The site on this target, a PF14213 domain protein from Leptospira, posed a mixed chemical problem. Its helices and a neighbouring strand offered nonpolar side chains interspersed with polar and charged ones, so a binder had to cover greasy surface without stranding groups that need water or a hydrogen-bond partner.

Target: MNNSVKITFENNFLSSRENGRLKRQEVEKLLNLGNSIEFDISNIRFIAGSYADELFGVLFIKLGGEFRNRISFKVQKKEESASVISTISEALDIRLNINSTNKNPVLSNFP

Starting nanobody: DVQLQASGGGSVQAGGSLRLSCVASQNGSFIPVMGWYRQVPGSQRERVALILGNAAVYAGSVEGRFTISRDNAKNSIYLQMNNLKPEDSAVYYCRARHGGEYWGQGTQVTVSS

Here is the predicted structure of the unmutated complex.
Amino acid sequence: MNNSVKITFENNFLSSRENGRLKRQEVEKLLNLGNSIEFDISNIRFIAGSYADELFGVLFIKLGGEFRNRISFKVQKKEESASVISTISEALDIRLNINSTNKNPVLSNFP
Amino acid sequence: DVQLQASGGGSVQAGGSLRLSCVASQNGSFIPVMGWYRQVPGSQRERVALILGNAAVYAGSVEGRFTISRDNAKNSIYLQMNNLKPEDSAVYYCRARHGGEYWGQGTQVTVSS
Repeated sequence: MNNSVKITFENNFLSSRENGRLKRQEVEKLLNLGNSIEFDISNIRFIAGSYADELFGVLFIKLGGEFRNRISFKVQKKEESASVISTISEALDIRLNINSTNKNPVLSNFP
Repeated sequence: DVQLQASGGGSVQAGGSLRLSCVASQNGSFIPVMGWYRQVPGSQRERVALILGNAAVYAGSVEGRFTISRDNAKNSIYLQMNNLKPEDSAVYYCRARHGGEYWGQGTQVTVSS
């Protein structure tokens, strides 16, 4: 229940909205069991914005205020990771824009 | 509407250290990604460091010398700059994304040889 589960990515080139959705569904099963998630994005060279939105953007909305408690990231400190972090940041920011019109999501969709 | 206040710049000899601070206003509660950028006159701003949660990445030119950190209770980020070189001289800006892009006013860092 309080375990942190590490998620790695076999493919270092992440694209397609559908693939992001499928990965998110895998992560959601782990969250529904009460786990926290550590995304190890250290070997990712590229992530499409649509993939990042479906995986991270949608999770951000569904977790609401619990995102900071349930989600963490592991990166390499190399410059290559900066573009991946920037794409994830923009995906979260787009969803944050939508949420600001709904005022303070109060409840997480996960136990 | 996030307002960012950057401070801690100054003049230092090569090999010295400085610590920059950036405090975000209290209007936003959670800001997933914040970062430090720098700019010399006539050039575009360049990314120095980003922090996502507790995970940090750095430009190759500063790796091993600079450390970004954050204090979520104060909505602040910091940049510890060690072993400074003349090429680190620039105006340093903090940046946050929170329903838009927000920049601090900048703080000047000058490193003498």

All structures and binding outcomes here were computed rather than measured. Numbering runs sequentially along each chain, not by an antibody scheme. Each candidate was made by editing the parent, the best nanobody so far.

## Candidate 1: L50→D, G100→L

The model suggested that L50→D in CDR2 with G100→L in CDR3 hindered recognition. In the parent, L50 lay against target I85, and the G100 backbone hydrogen-bonded to target D93. The candidate had no reliable placement. A carboxylate beside isoleucine was a plausible liability, but neither edit was isolated.

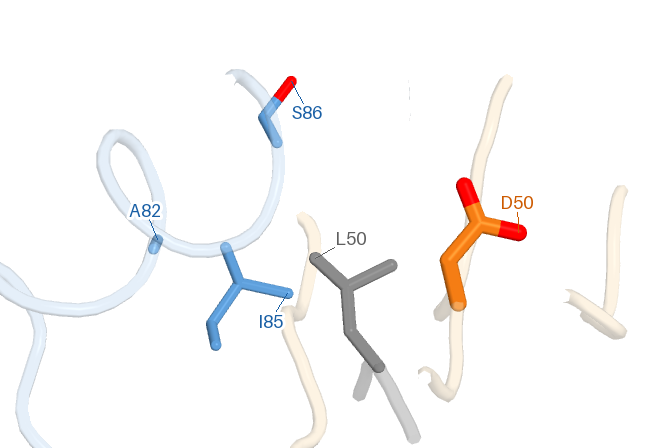
L50→D near target A82, I85 and S86, with the old side chain gray, the new one orange and target residues blue. The close-ups each come from a single predicted structure, whose polar contacts are dashed; only those that persist from model to model count as bonds in the text.

## Candidate 2: L52→Y, A55→F

Frankly, the L52→Y, A55→F candidate looked like a large step backward in the predictions. Both CDR2 residues had touched target F73, with L52 also reaching I85 and I88, and A55 reaching V75. No trustworthy pose emerged, so crowding or a buried hydroxyl could only be suspected.

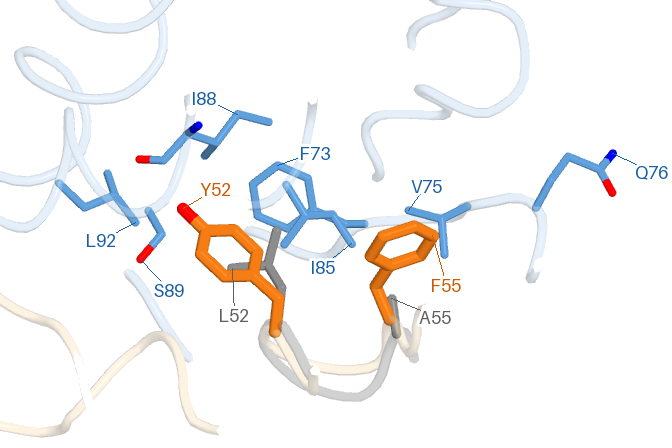
L52→Y and A55→F, overlaid on the parent's pose, near target F73, V75, I85 and I88.

## Candidate 3: V33→Q, V57→Y

If tested, V33→Q with V57→Y would be expected to finish far behind the parent. V33 in CDR1 had met target S89, while V57 in CDR2 nestled among target V75, S81, A82 and I85. Tyrosine may have been too large there, but the model could not dock the candidate convincingly.

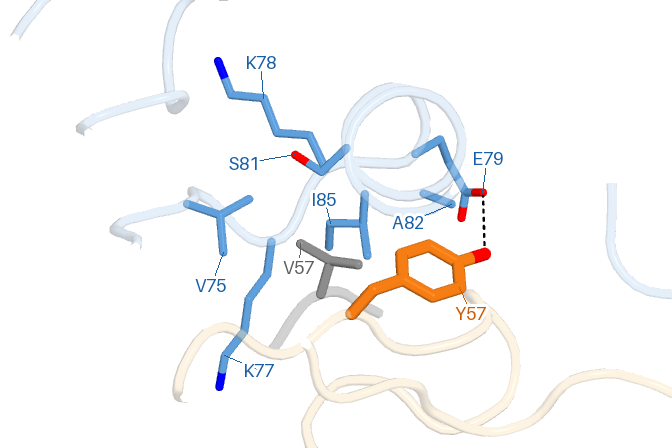
V57→Y near target V75, S81, A82 and I85.

## Candidate 4: L52→E, G99→Y

With L52→E and G99→Y, modelled binding dropped sharply. One edit put a charge where leucine had covered target F73, I85 and I88. The other replaced a flexible CDR3 glycine whose backbone bonded to target D93. Either could have left the pose unresolved.

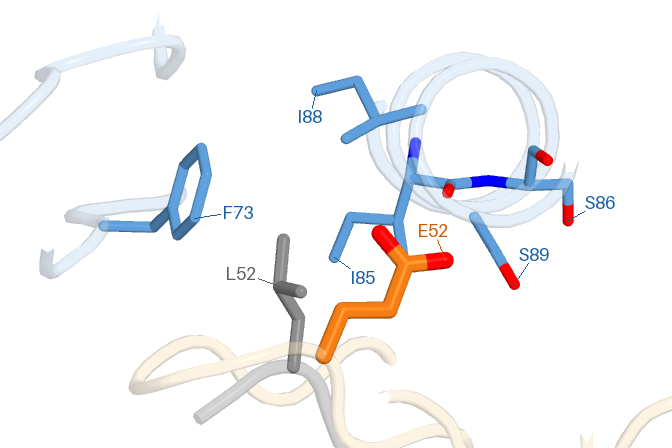
L52→E, overlaid on the parent's pose, near target F73, I85 and I88.

## Candidate 5: A59→K

In the A59→K candidate, predicted binding was about as strong as in the parent. This CDR2 alanine had grazed target E79, and lysine rested against it without forming a salt bridge. The charges were complementary, but the parent stayed.

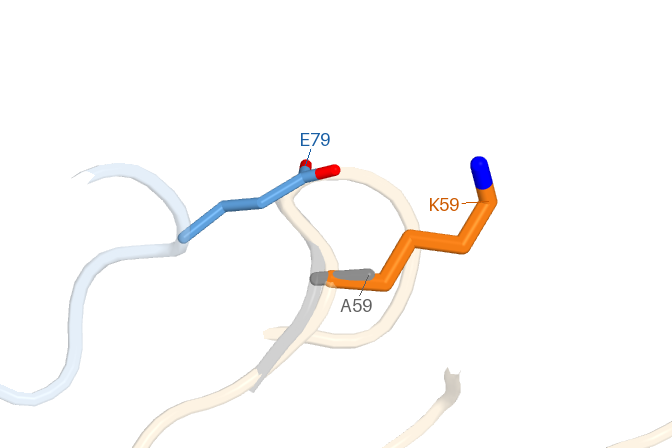
A59→K beside target E79.

## Candidate 6: S29→Y

In a word, the prediction for S29→Y was neutral. The CDR1 serine had brushed target R68, and tyrosine found no lasting partner. Contacts appeared elsewhere, including a salt bridge from binder R47 to target E79, without displacing the parent.

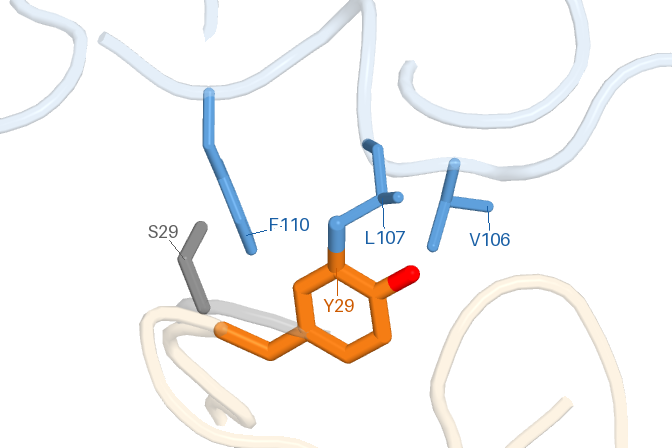
S29→Y with target V106, L107 and F110.

## Candidate 7: Y58→F, G100→H

The model suggested that Y58→F with G100→H left recognition essentially unchanged. Y58 in CDR2 had leaned on target K77, whereas phenylalanine only skimmed K78 and E79. Histidine lost the G100 backbone bond to target D93, and binder R97 stopped packing there. These contacts seemed dispensable, but the edits were not kept.

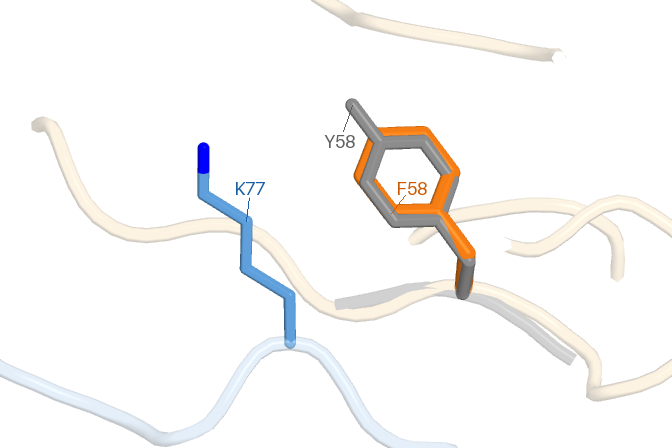
Y58→F beside target K77.

## Candidate 8: F30→P, V33→E

The F30→P, V33→E candidate looked like a wash in the model. In CDR1, proline gave up the phenylalanine's packing on target F67 and R68, while glutamate gained a hydrogen bond to target S89. A loss may have offset a gain, though the pose also differed.

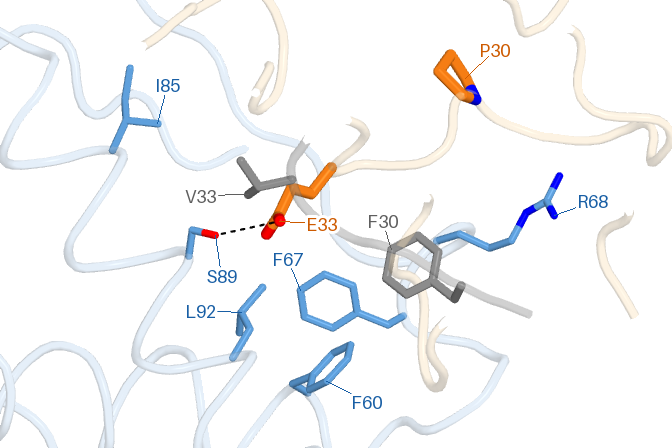
V33→E and F30→P near target F67, R68 and S89.

## Candidate 9: V33→E

V33→E alone was expected to come out ahead of the parent. Glutamate kept valine's packing against target S89 and added a hydrogen bond, which a hydrocarbon side chain cannot make. That apparently outweighed losing the contact of binder P32 with target F60 and the salt bridge of binder R97 with target D93. It also hinted that F30→P had held the previous candidate back. This became the parent.

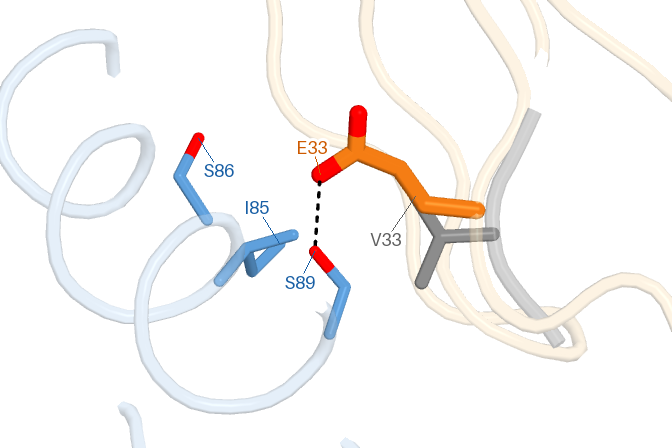
V33→E near target I85, S86 and S89.

## Candidate 10: L52→Y

With L52→Y by itself, binding fell steeply, per the model. The leucine had sat against target F73, I85 and I88, and the candidate had no dependable pose. This edit was therefore enough to do the damage, perhaps because the nonpolar patch could not accommodate a hydroxyl at the ring's tip.

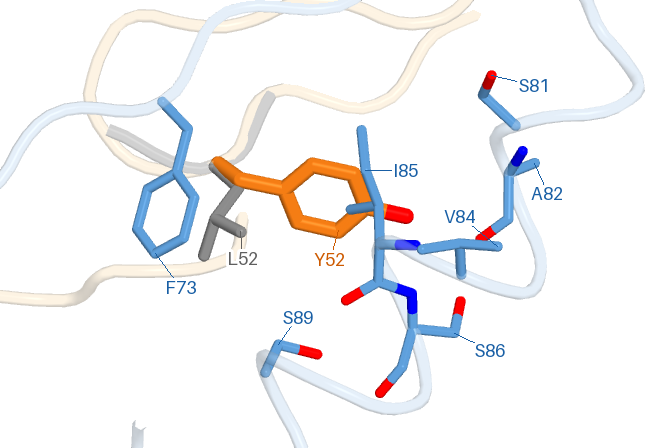
L52→Y, overlaid on the parent's pose, near target F73, I85 and S89.

## Candidate 11: L50→K, L52→D

In the L50→K, L52→D candidate, predicted binding was far weaker than in the parent. L50 now only fringed target A82, I85 and S86, but L52 still covered the nonpolar patch. Again no credible complex formed, consistent with a penalty for burying polar groups at 52, although the lysine may have contributed.

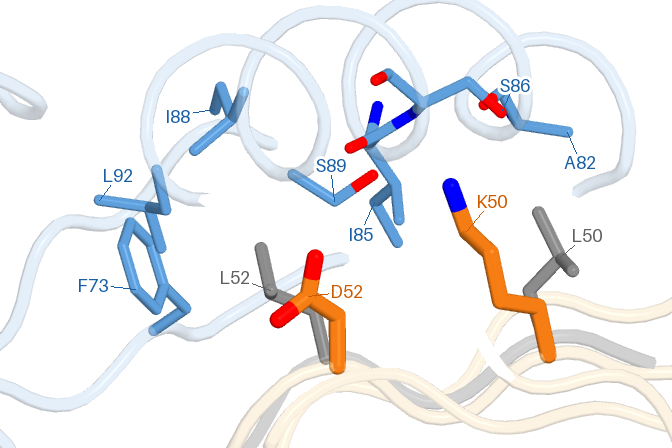
L52→D and L50→K, overlaid on the parent's pose, near target F73, A82, I85 and I88.

## Candidate 12: A56→V, A59→Y

The one-word forecast for A56→V with A59→Y was worse. Both CDR2 alanines had been marginal contacts. Valine now pressed on target K77, and tyrosine on target E79 and A82. However, the pose shifted, parting binder A55 from target F73 and binder Y58 from target K77. Extra bulk at the edge seemed to unseat existing contacts.

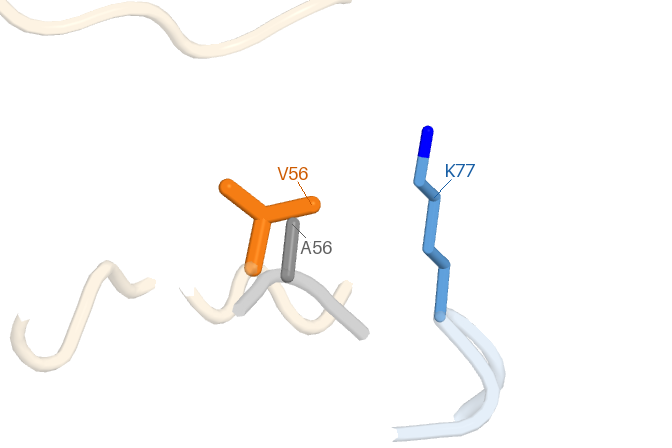
A56→V beside target K77.

## Candidate 13: P32→H, H98→G

The model suggested that P32→H with H98→G enhanced recognition. Proline in CDR1 had touched target L92 and L96. Histidine, a ring with polar nitrogens, packed against target F60, S89 and L92 and hydrogen-bonded to S89 and D93. Position 98 in CDR3 stayed peripheral.

Elsewhere, binder Y58 gained a backbone bond with target K77 and binder R97 regained its salt bridge, while binder F30 left target F60, F67 and R68. Histidine was the likelier contributor, though it was not isolated. Both edits were carried forward.

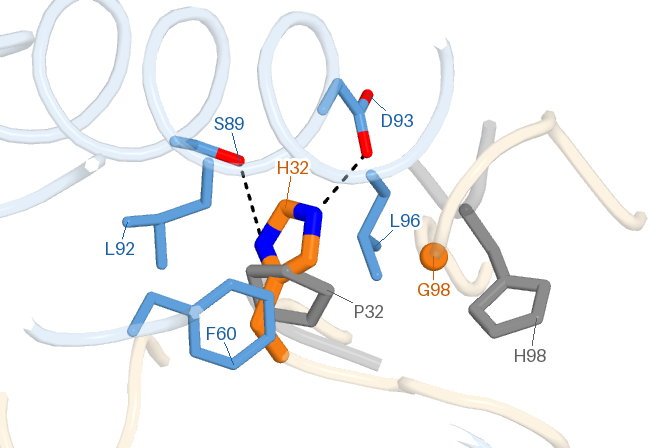
P32→H and H98→G near target F60, S89, L92, D93 and L96.

## Candidate 14: F30→P, G53→F

The F30→P, G53→F candidate looked like an improvement in the predictions. G53 in CDR2 had made no consistent contact, but phenylalanine reached target F60, F67, R68, F73 and L92, a largely aromatic cluster well suited to a nonpolar ring. Proline gave up the remaining F30 contact with target L96, and binder H32 lost its bond to target D93. F53 plausibly took over surface that F30 had once covered. The pair was kept.

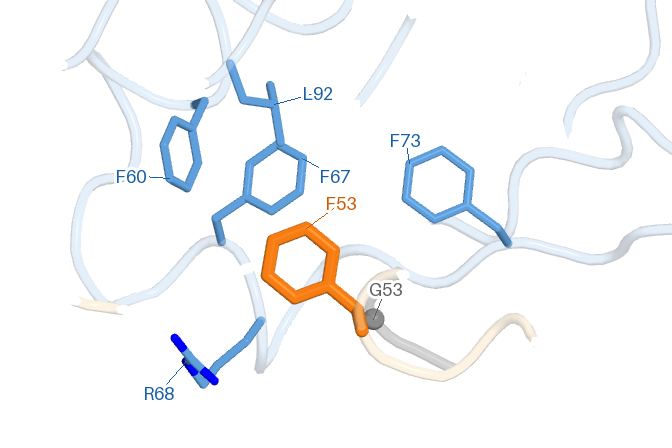
G53→F among target F60, F67, R68, F73 and L92.

## Candidate 15: E33→M, A55→L

If tested, E33→M with A55→L would be expected to trail the parent badly. Methionine still touched target S89 but could not keep glutamate's hydrogen bond. Leucine extended alanine's contact with target V75 to F73, K74 and I85, yet binder N54 lost its packing on target S72 and its bond to the F73 backbone. The added packing apparently did not repay the lost hydrogen bonds.

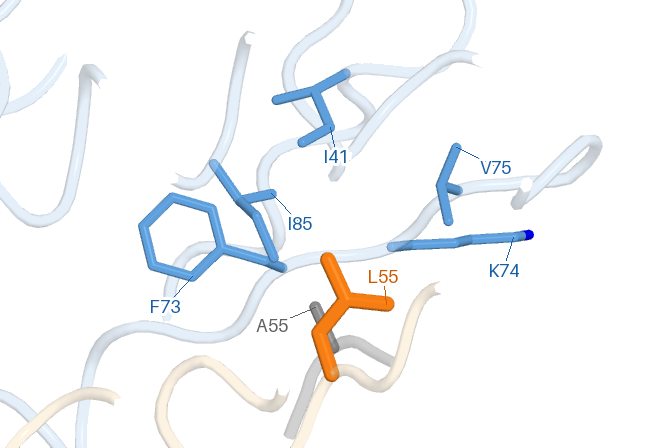
A55→L near target F73, K74, V75 and I85.

## Candidate 16: L52→F, V57→I

With L52→F and V57→I, modelled binding rose. Leucine had by now drifted off target F73 to lie on I85, I88 and S89, and phenylalanine again spanned F73, I85 and I88. The contrast with tyrosine pointed to the hydroxyl as the earlier problem, although the parent had changed since. Isoleucine kept target K77 and A82, trading V75 and S81 for I85.

Binder H32 switched its hydrogen bonding from target S89 to D93, binder R47 paired with target E79, and the binder G99 backbone bonded to target N97. Both edits entered the parent, their shares unresolved.

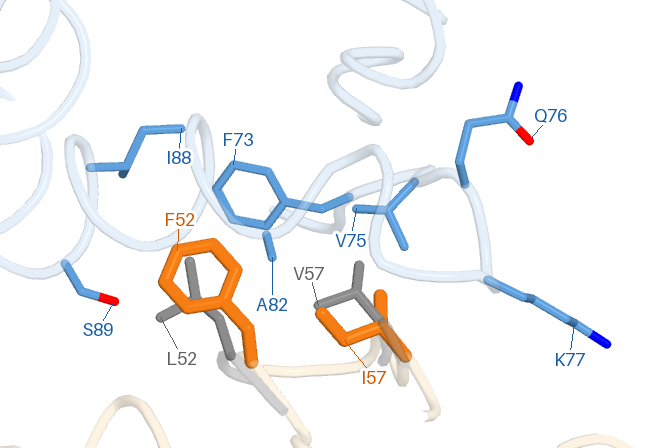
V57→I and L52→F near target F73, V75, K77, A82 and I88.

## Candidate 17: G28→I, G100→R

In the G28→I, G100→R candidate, computed binding matched the parent's. Isoleucine in CDR1 just reached target R68, and arginine, like glycine, only glanced off target D93. Binder S29 gained a backbone bond to target R68, while binder R47 lost its salt bridge. Neither edit was kept.

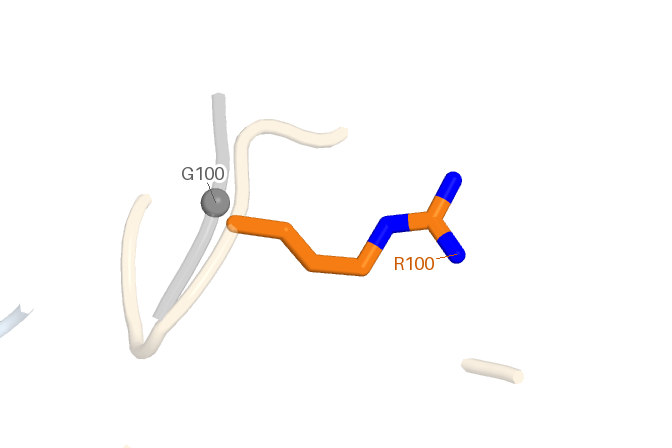
G100→R, with no target residue close enough to be drawn.

## The best design

Candidate 16 was the best overall, with a confidently modelled interface and predicted binding far better than at the start. It carried F30→P, P32→H, V33→E, L52→F, G53→F, V57→I and H98→G.

Final nanobody: DVQLQASGGGSVQAGGSLRLSCVASQNGSPIHEMGWYRQVPGSQRERVALIFFNAAIYAGSVEGRFTISRDNAKNSIYLQMNNLKPEDSAVYYCRARGGGEYWGQGTQVTVSS

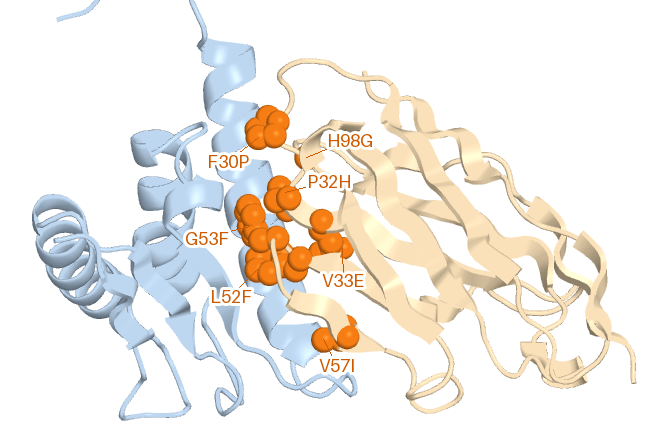
The final complex, with the target pale blue, the binder pale orange and side chains that differ from the start as orange spheres.

## What the target wanted

The predictions favored a nonpolar core in CDR2: F52 against target F73, I85 and I88, F53 in the cluster around target F60, F67 and L92, and I57 by target A82 and I85. Around it, they favored polar partners: E33 for target S89, H32 and R97 for target D93, and R47 for target E79. Binder N54 and Y58 bonded to the target backbone, and the binder G99 backbone to target D93 and N97.

They disfavored tyrosine at binder position 52 most directly. On the evidence of paired edits only, they also disfavored charge at 50 or 52, anything bulkier than alanine at 55, tyrosine at 57 or 99, and enlarging 56 and 59 together. Larger side chains at binder positions 28, 29 and 100 brought no predicted benefit.